# Mutating a nanobody against a bacterial lipoyl-binding domain

The target was a lipoyl-binding domain-containing protein from bacteria.

Target sequence: MQEIRAELSGSVWKVLVSVGDSVERDQEIMILESMKMEIPVVAPAAGTIGSIEVAEGVAVETGDLLAKVAVP

Starting nanobody, numbered sequentially along the chain: EVQLLESGGGLVQPGGSLRLSCAASGRSLSRASMAWFRQAPGKERELVSEIDFKGDTDYADSVKGRFTISRDNSKNTLYLQMNSLKPEDTAVYYCNAGEYGSGVFYDYWGQGTLVTVSS

Predicted starting complex, target first:
Amino acid sequence: MQEIRAELSGSVWKVLVSVGDSVERDQEIMILESMKMEIPVVAPAAGTIGSIEVAEGVAVETGDLLAKVAVP
Amino acid sequence: EVQLLESGGGLVQPGGSLRLSCAASGRSLSRASMAWFRQAPGKERELVSEIDFKGDTDYADSVKGRFTISRDNSKNTLYLQMNSLKPEDTAVYYCNAGEYGSGVFYDYWGQGTLVTVSS
């Protein structure tokens, strides 16, 4: 599984996928809110969402685990 | 490349109004934070107002109730409506936008537009 971690501190504004969803490389899977900006979180590779570790409205810090992607 | 171009500055009497525009080109800034700053002669540049990607606004205390920031993402343009202008509002006004992507923070500035409030 590839881990997807927060690059910035902020909060989770939107979660765009569910566990079991197929995703493409660079597909937006979540949106963080930080510094008044909309910051997309993207899948690093094509695969299947294995876990979602955060919920909308949750505060996150740099390095926090957001999701895992199973890469074939 | 993102470019910001301010317009709408000029000379106005105290109590008057002006509307500043900042046209962005090169890329949509709908995800960006945007702001107006100003710099009066001999003073440091100061934040006037800012607006987040959701449209939520903040204002410096000195302009609250008189200035209104807004954005029109379909025109890629930021506005500042300035009412009840005072001589203390005399400054060069700068448009600012901030973005983040792929581990990099981008900070864009316009060239400024001069506002003079004088009787």
């Amino acid at each position: 599984m590839q881990e997807i971690r927060a690059e910035l501190s902020g909060s989770v504004w939107k979660v765009l996928v569910s566990v079991g969803d197929s995703v493409e490389r660079d597909q937006e899977i979540m949106i963080l809110e930080s510094m008044k900006m909309e910051i997309p979180v993207v899948a690093p590779a094509a695969g299947t969402i294995g876990s979602i570790e955060v919920a909308e409205g949750v505060a996150v810090e740099t390095g926090d685990l957001l999701a895992k992607v199973a890469v074939p | 490349e993102v470019q910001l171009l301010e317009s709408g500055g000029g000379l106005v009497q105290p109590g008057g109004s002006l509307r500043l525009s900042c046209a962005a080109s090169g890329r949509s800034l709908s995800r960006a934070s945007m702001a107006w700053f100003r710099q009066a002669p001999g003073k440091e540049r100061e934040l006037v107002s800012e607006i987040d990607f959701k449209g939520d606004t903040d204002y410096a205390d000195s302009v609250k109730g008189r200035f209104t920031i807004s954005r029109d993402n379909s025109k890629n343009t930021l506005y500042l409506q300035m009412n009840s202008l005072k001589p203390e509002d005399t400054a060069v006004y700068y448009c600012n936008a901030g973005e983040y992507g792929s581990g990099v923070f981008y900070d864009y500035w316009g060239q400024g537009t001069l506002v003079t409030v004088s009787s």

All structures and binding effects described here were computed, not measured.

## The base of CDR3 and the surroundings of target Lys36

The E99T mutant was predicted to bind the target more tightly than the starting nanobody. In CDR3, Glu99 had only grazed target Met37, and threonine did the same, so the contacts did not explain the gain. Removing a negative charge may have helped against a site rich in glutamates. This mutant became the parent sequence, the best design so far and the basis for further mutations.

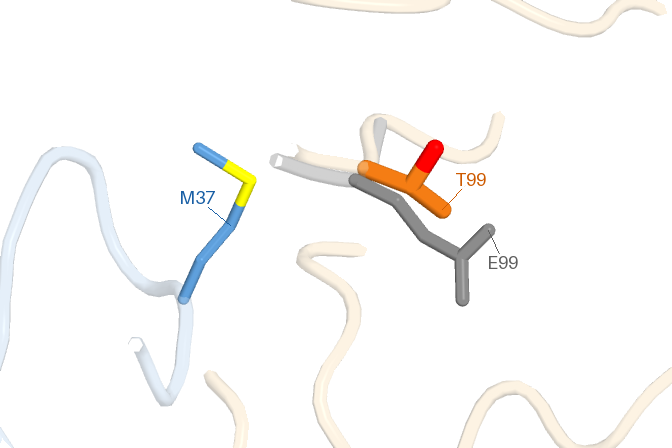
The E99T mutation near target Met37, with the old side chain in gray, the new one in orange and the target residue in blue. Throughout, dashed lines are the polar contacts of just the one model drawn; the text follows the consensus of the predictions, so the two can differ.

Had S33T and D58Y been adopted together, the modelled hold on the target would have been far weaker. Ser33 in CDR1 had rested against target Lys36. Asp58 in CDR2 had formed a salt bridge with that lysine at the start, but had no stable contact in the parent sequence. The mutant could not be placed reliably on the target, and neither mutation could be blamed alone. Both were discarded.

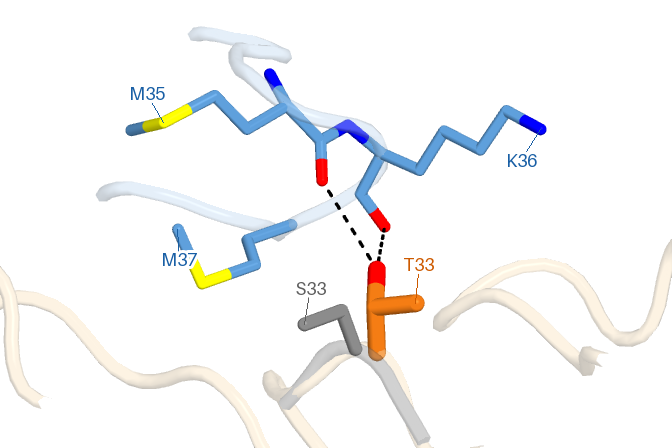
The S33T mutation beside target Met35, Lys36 and Met37.

Carrying S33A, the binder was expected to attach about as firmly as the parent sequence. Alanine lay against target Lys36 as serine had, although binder Phe53 lost its own packing against that lysine. The serine hydroxyl appeared dispensable, but with no clear gain the mutation was not kept.

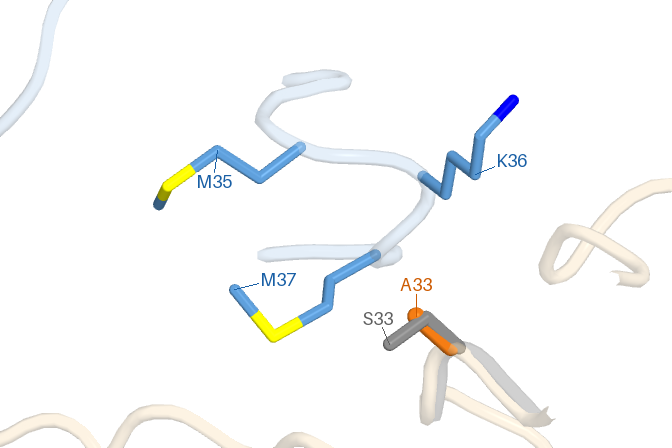
The S33A mutation with target Met35, Lys36 and Met37.

## The binder's aromatic side chains

The double mutant F53L/Y100Q was predicted to bind far less tightly than the parent sequence. Phe53 in CDR2 had covered target Trp13, Glu33, Lys36, Met37 and Glu38. Tyr100 in CDR3 had hydrogen-bonded to target Glu7 while leaning on Leu8, Met37 and Ile39. No dependable binding pose remained, and the pair was rejected. Removing both rings probably sacrificed much nonpolar packing, although their contributions could not be separated here.

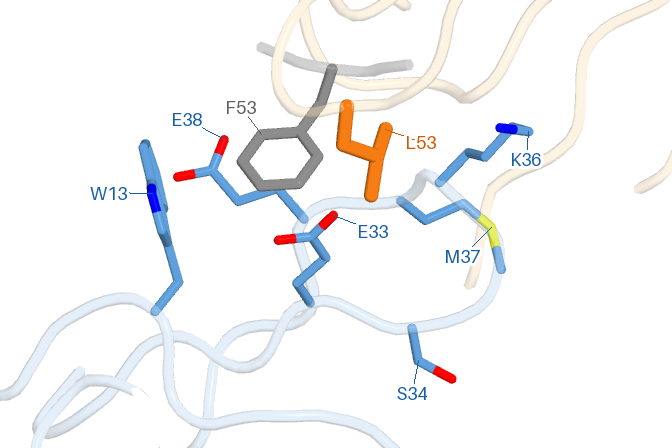
The F53L mutation, overlaid on the parent pose, among target Trp13, Glu33, Lys36, Met37 and Glu38.

Were F105G adopted, the target would be held far more weakly, according to the prediction. Phe105 in CDR3 had nestled against target Met35 and Met37, whose flexible, nonpolar side chains make good partners for an aromatic ring. Glycine offered them no side chain, which may explain why the mutant had no well-defined pose. Phe105 was retained.

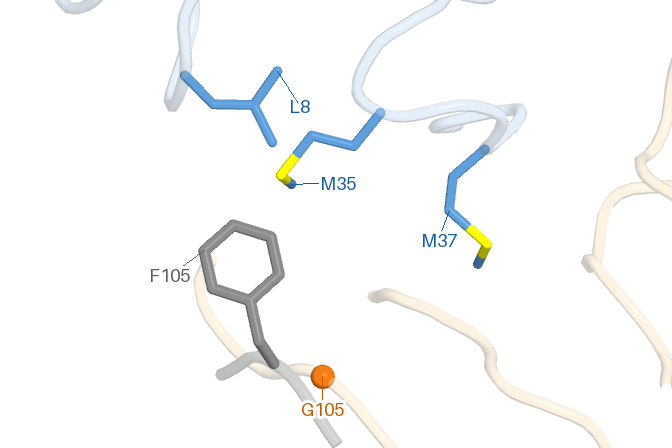
The F105G mutation opposite target Leu8, Met35 and Met37.

## The charged contacts of CDR1 and CDR2

With R31G, the binder's computed attachment was less firm than that of the parent sequence. Arg31 in CDR1 had formed salt bridges with target Glu28 and Glu38 and lain along Glu38 and Pro40. Glycine preserved only the backbone hydrogen bond to Glu38, and binder Tyr100 also lost its packing against target Met37. Backbone pairing with this target strand apparently could not replace the arginine side chain, which stayed.

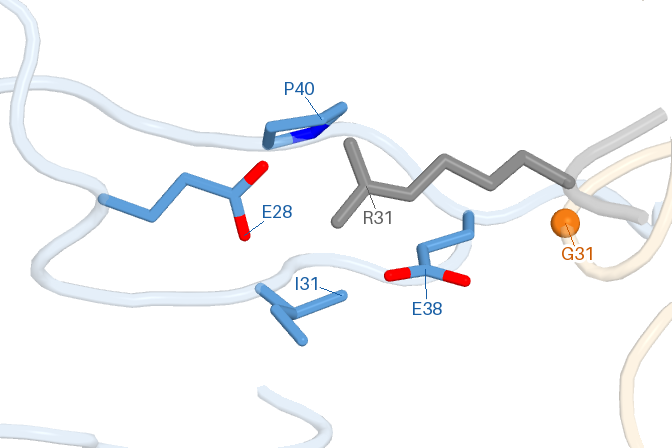
The R31G mutation facing target Glu28, Ile31, Glu38 and Pro40.

The D52Q mutant had a far lower predicted affinity than the parent sequence. Asp52 in CDR2 had touched target Lys36 while lying close to the like charge of target Glu33. Neutralizing it might have relieved repulsion, yet the mutant gave no reliable complex and was dropped. The acid's attraction to the lysine may have mattered more, or the longer glutamine may not have fitted.

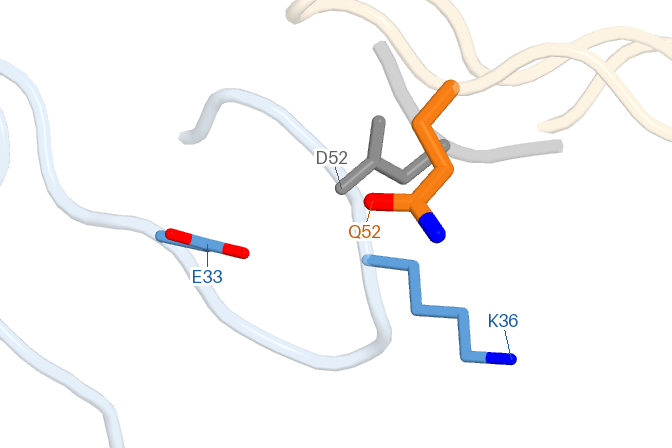
The D52Q mutation near target Glu33 and Lys36.

Adopting R31Y and T99V together was predicted to weaken the hold on the target greatly. Tyrosine lacked the charge behind Arg31's salt bridges to target Glu28 and Glu38, while valine replaced a threonine that only brushed target Met37. The mutant's pose was uncertain, and neither mutation was kept. Loss of the arginine was the likelier cause, but the pair did not isolate it.

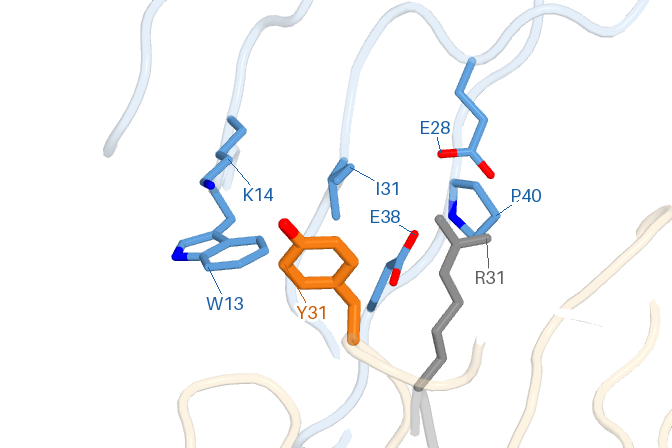
The R31Y mutation with target Trp13, Lys14, Glu28, Ile31, Glu38 and Pro40.

Carrying S33H, the binder was expected to attach far less firmly. Histidine still met target Lys36, as serine had, so the contacts alone did not account for the loss. A bulky ring may have crowded this loop lysine, which binder Glu50 and Asp52 also approached. The parent sequence stood.

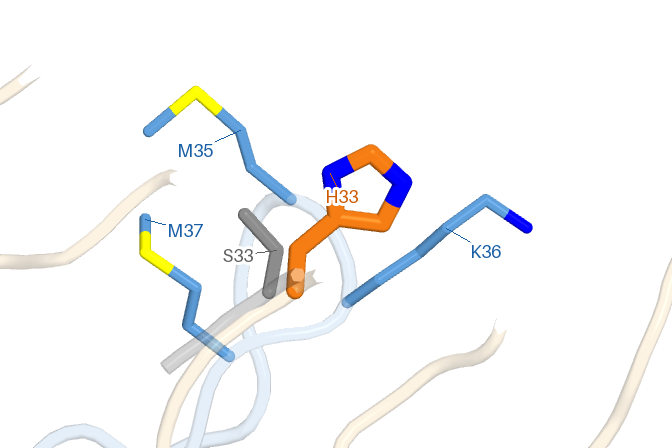
The S33H mutation next to target Met35, Lys36 and Met37.

## The target's methionine patch and the edge of CDR1

The F105E mutant was computed to bind far less tightly than the parent sequence. A carboxylate replaced the ring that had covered target Met35 and Met37, and no trustworthy pose emerged. Burying a charge against methionines, which cannot balance it, was probably costly. The mutation was set aside.

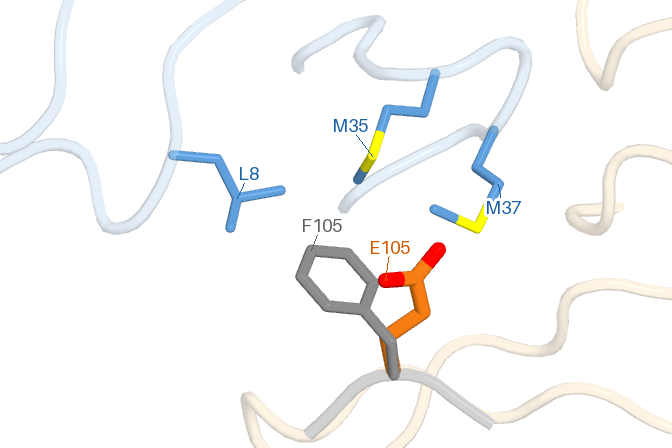
The F105E mutation, overlaid on the parent pose, with target Leu8, Met35 and Met37.

Had R31H and F105E been adopted together, the predicted hold would have been far weaker. Histidine, shorter than arginine and mostly uncharged, was unlikely to sustain the bridges to target Glu28 and Glu38, and glutamate again replaced the ring facing the target methionines. The binder could not be positioned with confidence, and both mutations were dropped. Because F105E had sufficed for a large loss, this mutant revealed little about His31.

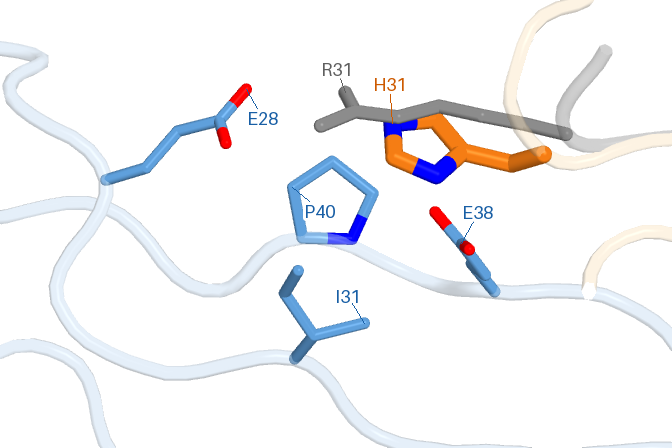
The R31H mutation near target Glu28, Ile31, Glu38 and Pro40.

Bearing S30N, the binder was modelled as attaching less firmly than the parent sequence. At this CDR1 position, serine and asparagine alike made only glancing contact with target Glu38, leaving the loss unexplained. Ser30 was retained.

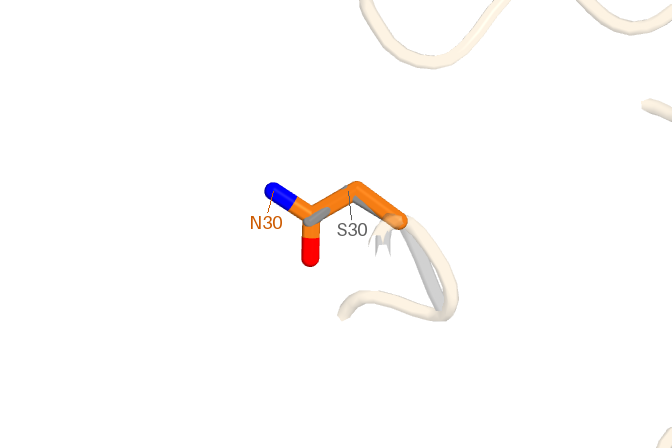
The S30N mutation, with no target residue close enough to be drawn.

The double mutant G98L/S102G was predicted to bind more tightly than the parent sequence. Both mutations lay in CDR3. Gly98 had scarcely reached target Met37, whereas leucine packed against it; position 102 had no persistent target contact before or after. Added hydrophobic packing was a plausible explanation, but Gly102 could also have altered the loop's shape, and neither mutation was tested alone. Both entered the parent sequence, joining E99T.

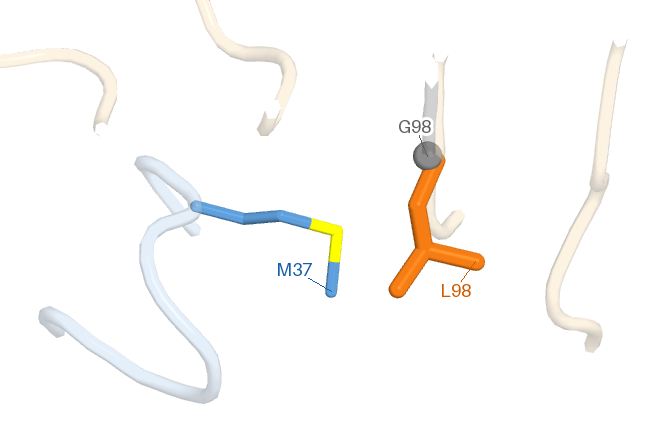
The G98L mutation beside target Met37.

## Along the target from Glu33 to Pro40

Were F53L adopted alone, the computed hold on the target would be far weaker. Phe53 had spanned target Trp13, Glu33, Lys36, Met37 and Glu38, with its backbone hydrogen-bonded to that of Lys36. Leucine yielded no convincing pose, suggesting that a smaller, branched side chain could not stand in for the flat ring. The mutation, damaging even with binder Tyr100 intact, was rejected.

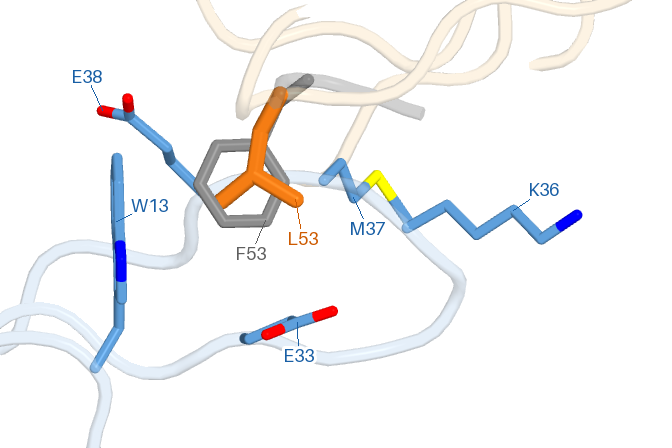
The F53L mutation among target Trp13, Glu33, Lys36, Met37 and Glu38.

Carrying S33A on the updated parent sequence, the binder was predicted to attach more firmly. Alanine and serine both rested on target Lys36, so the contacts gave no clear reason. The same mutation had been neutral before G98L and S102G were introduced, which suggested that its value depended on CDR3. This time Ala33 was carried forward.

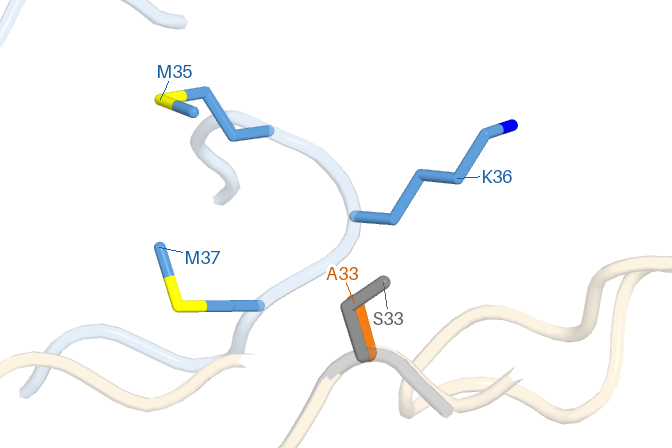
The S33A mutation alongside target Met35, Lys36 and Met37.

The R31L mutant was expected to bind far less tightly than the new parent sequence. Leucine could mimic the nonpolar stem of arginine near target Pro40, but could not form salt bridges with target Glu28 and Glu38. No reliable pose was found, and Arg31 remained. The loss was larger than with glycine in the earlier background, perhaps because nonpolar bulk also shielded the target's acids from water.

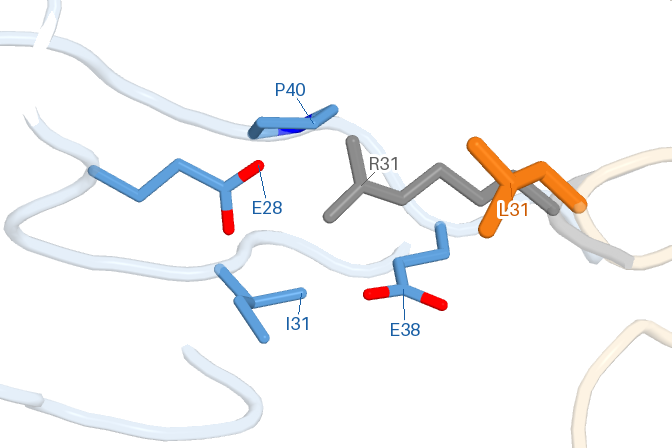
The R31L mutation opposite target Glu28, Ile31, Glu38 and Pro40.

Adopting F53L in the Ala33 background was predicted to leave the target far more weakly held. Here Phe53 no longer packed against target Lys36, but it kept their backbone hydrogen bond and still covered target Trp13, Glu33, Met37 and Glu38. Leucine again left the pose unresolved and was discarded, so the need for phenylalanine seemed to persist across backgrounds.

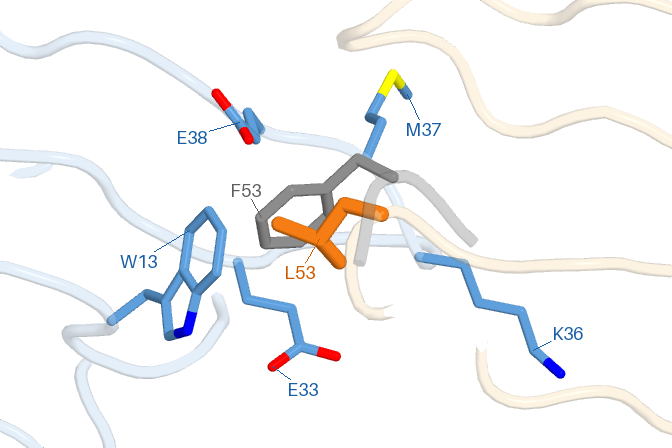
The F53L mutation with target Trp13, Glu33, Lys36, Met37 and Glu38.

With F105I, the binder's modelled attachment was about as firm as that of the parent sequence. Phe105 by now reached target Leu8, Met35 and Met37, whereas isoleucine touched only Met35. Set beside the glycine and glutamate mutants, this implied that the position needed hydrophobic bulk but not necessarily a ring. The parent sequence was left unchanged.

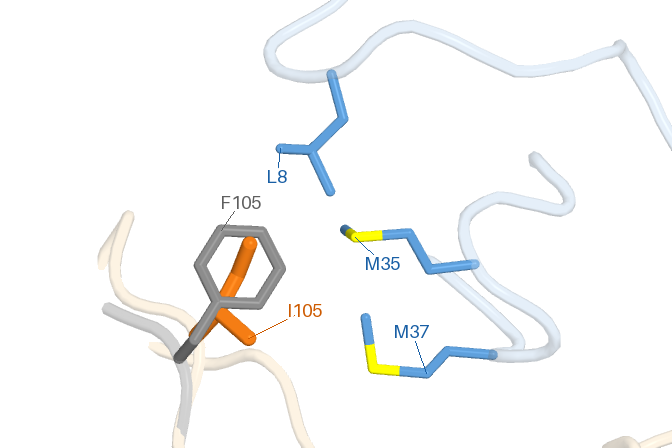
The F105I mutation facing target Leu8, Met35 and Met37.

The F53M mutant was predicted to bind far less tightly than the parent sequence. Methionine retained the packing against target Trp13, Glu33, Met37 and Glu38, kept the backbone hydrogen bond to Lys36 and even added packing against that lysine. Lost partners therefore did not explain the result. Taken with leucine, it suggested a need for a rigid aromatic face, perhaps against target Trp13. Phe53 was kept.

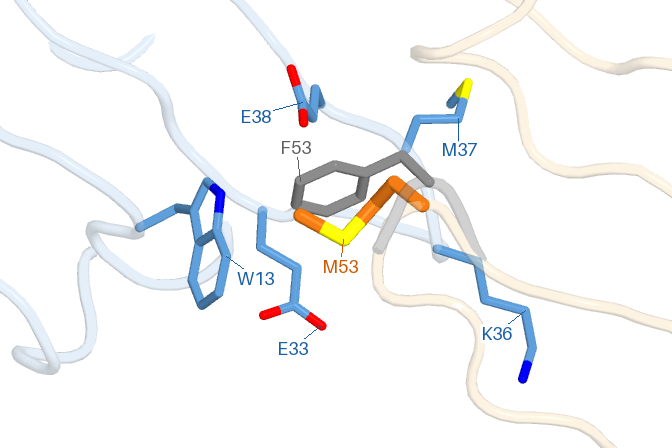
The F53M mutation amid target Trp13, Glu33, Lys36, Met37 and Glu38.

## The interface as a whole

The best design carried S33A, G98L, E99T and S102G. It was predicted to bind far more tightly than the starting nanobody, through a confidently modelled interface.

Final sequence: EVQLLESGGGLVQPGGSLRLSCAASGRSLSRAAMAWFRQAPGKERELVSEIDFKGDTDYADSVKGRFTISRDNSKNTLYLQMNSLKPEDTAVYYCNALTYGGGVFYDYWGQGTLVTVSS

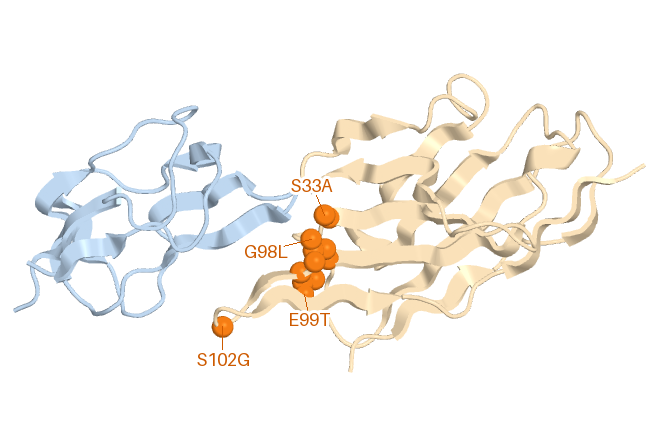
The final complex, with the target in pale blue, the binder in pale orange and the side chains that differ from the start as orange spheres.

The predictions favored a binder anchored by Arg31 and Phe53, each combining a backbone hydrogen bond with a well-matched side chain. Position 31 called for a long, positive residue to reach target Glu28 and Glu38, and position 53 for an aromatic ring beside target Trp13. Around target Lys36, they favored keeping binder Asp52 and a small residue at position 33, with alanine best in the final CDR3 background. Binder Glu50 also met that lysine, and binder Lys54 bridged to target Glu33 while resting on Trp13, but neither was mutated.

Over target Leu8, Met35 and Met37, the predictions favored a hydrophobic CDR3 face, with phenylalanine or isoleucine at position 105 and Leu98 accompanied by Gly102. Threonine was preferred to glutamate at position 99. Binder Tyr100 added packing and a hydrogen bond to target Glu7, although its contribution was never isolated.

The changes they disfavored in the binder were loss of the arginine at 31, aliphatic substitutes for the ring at 53, bulk at 33, glutamine at 52, glycine or an acid at 105, and asparagine at 30.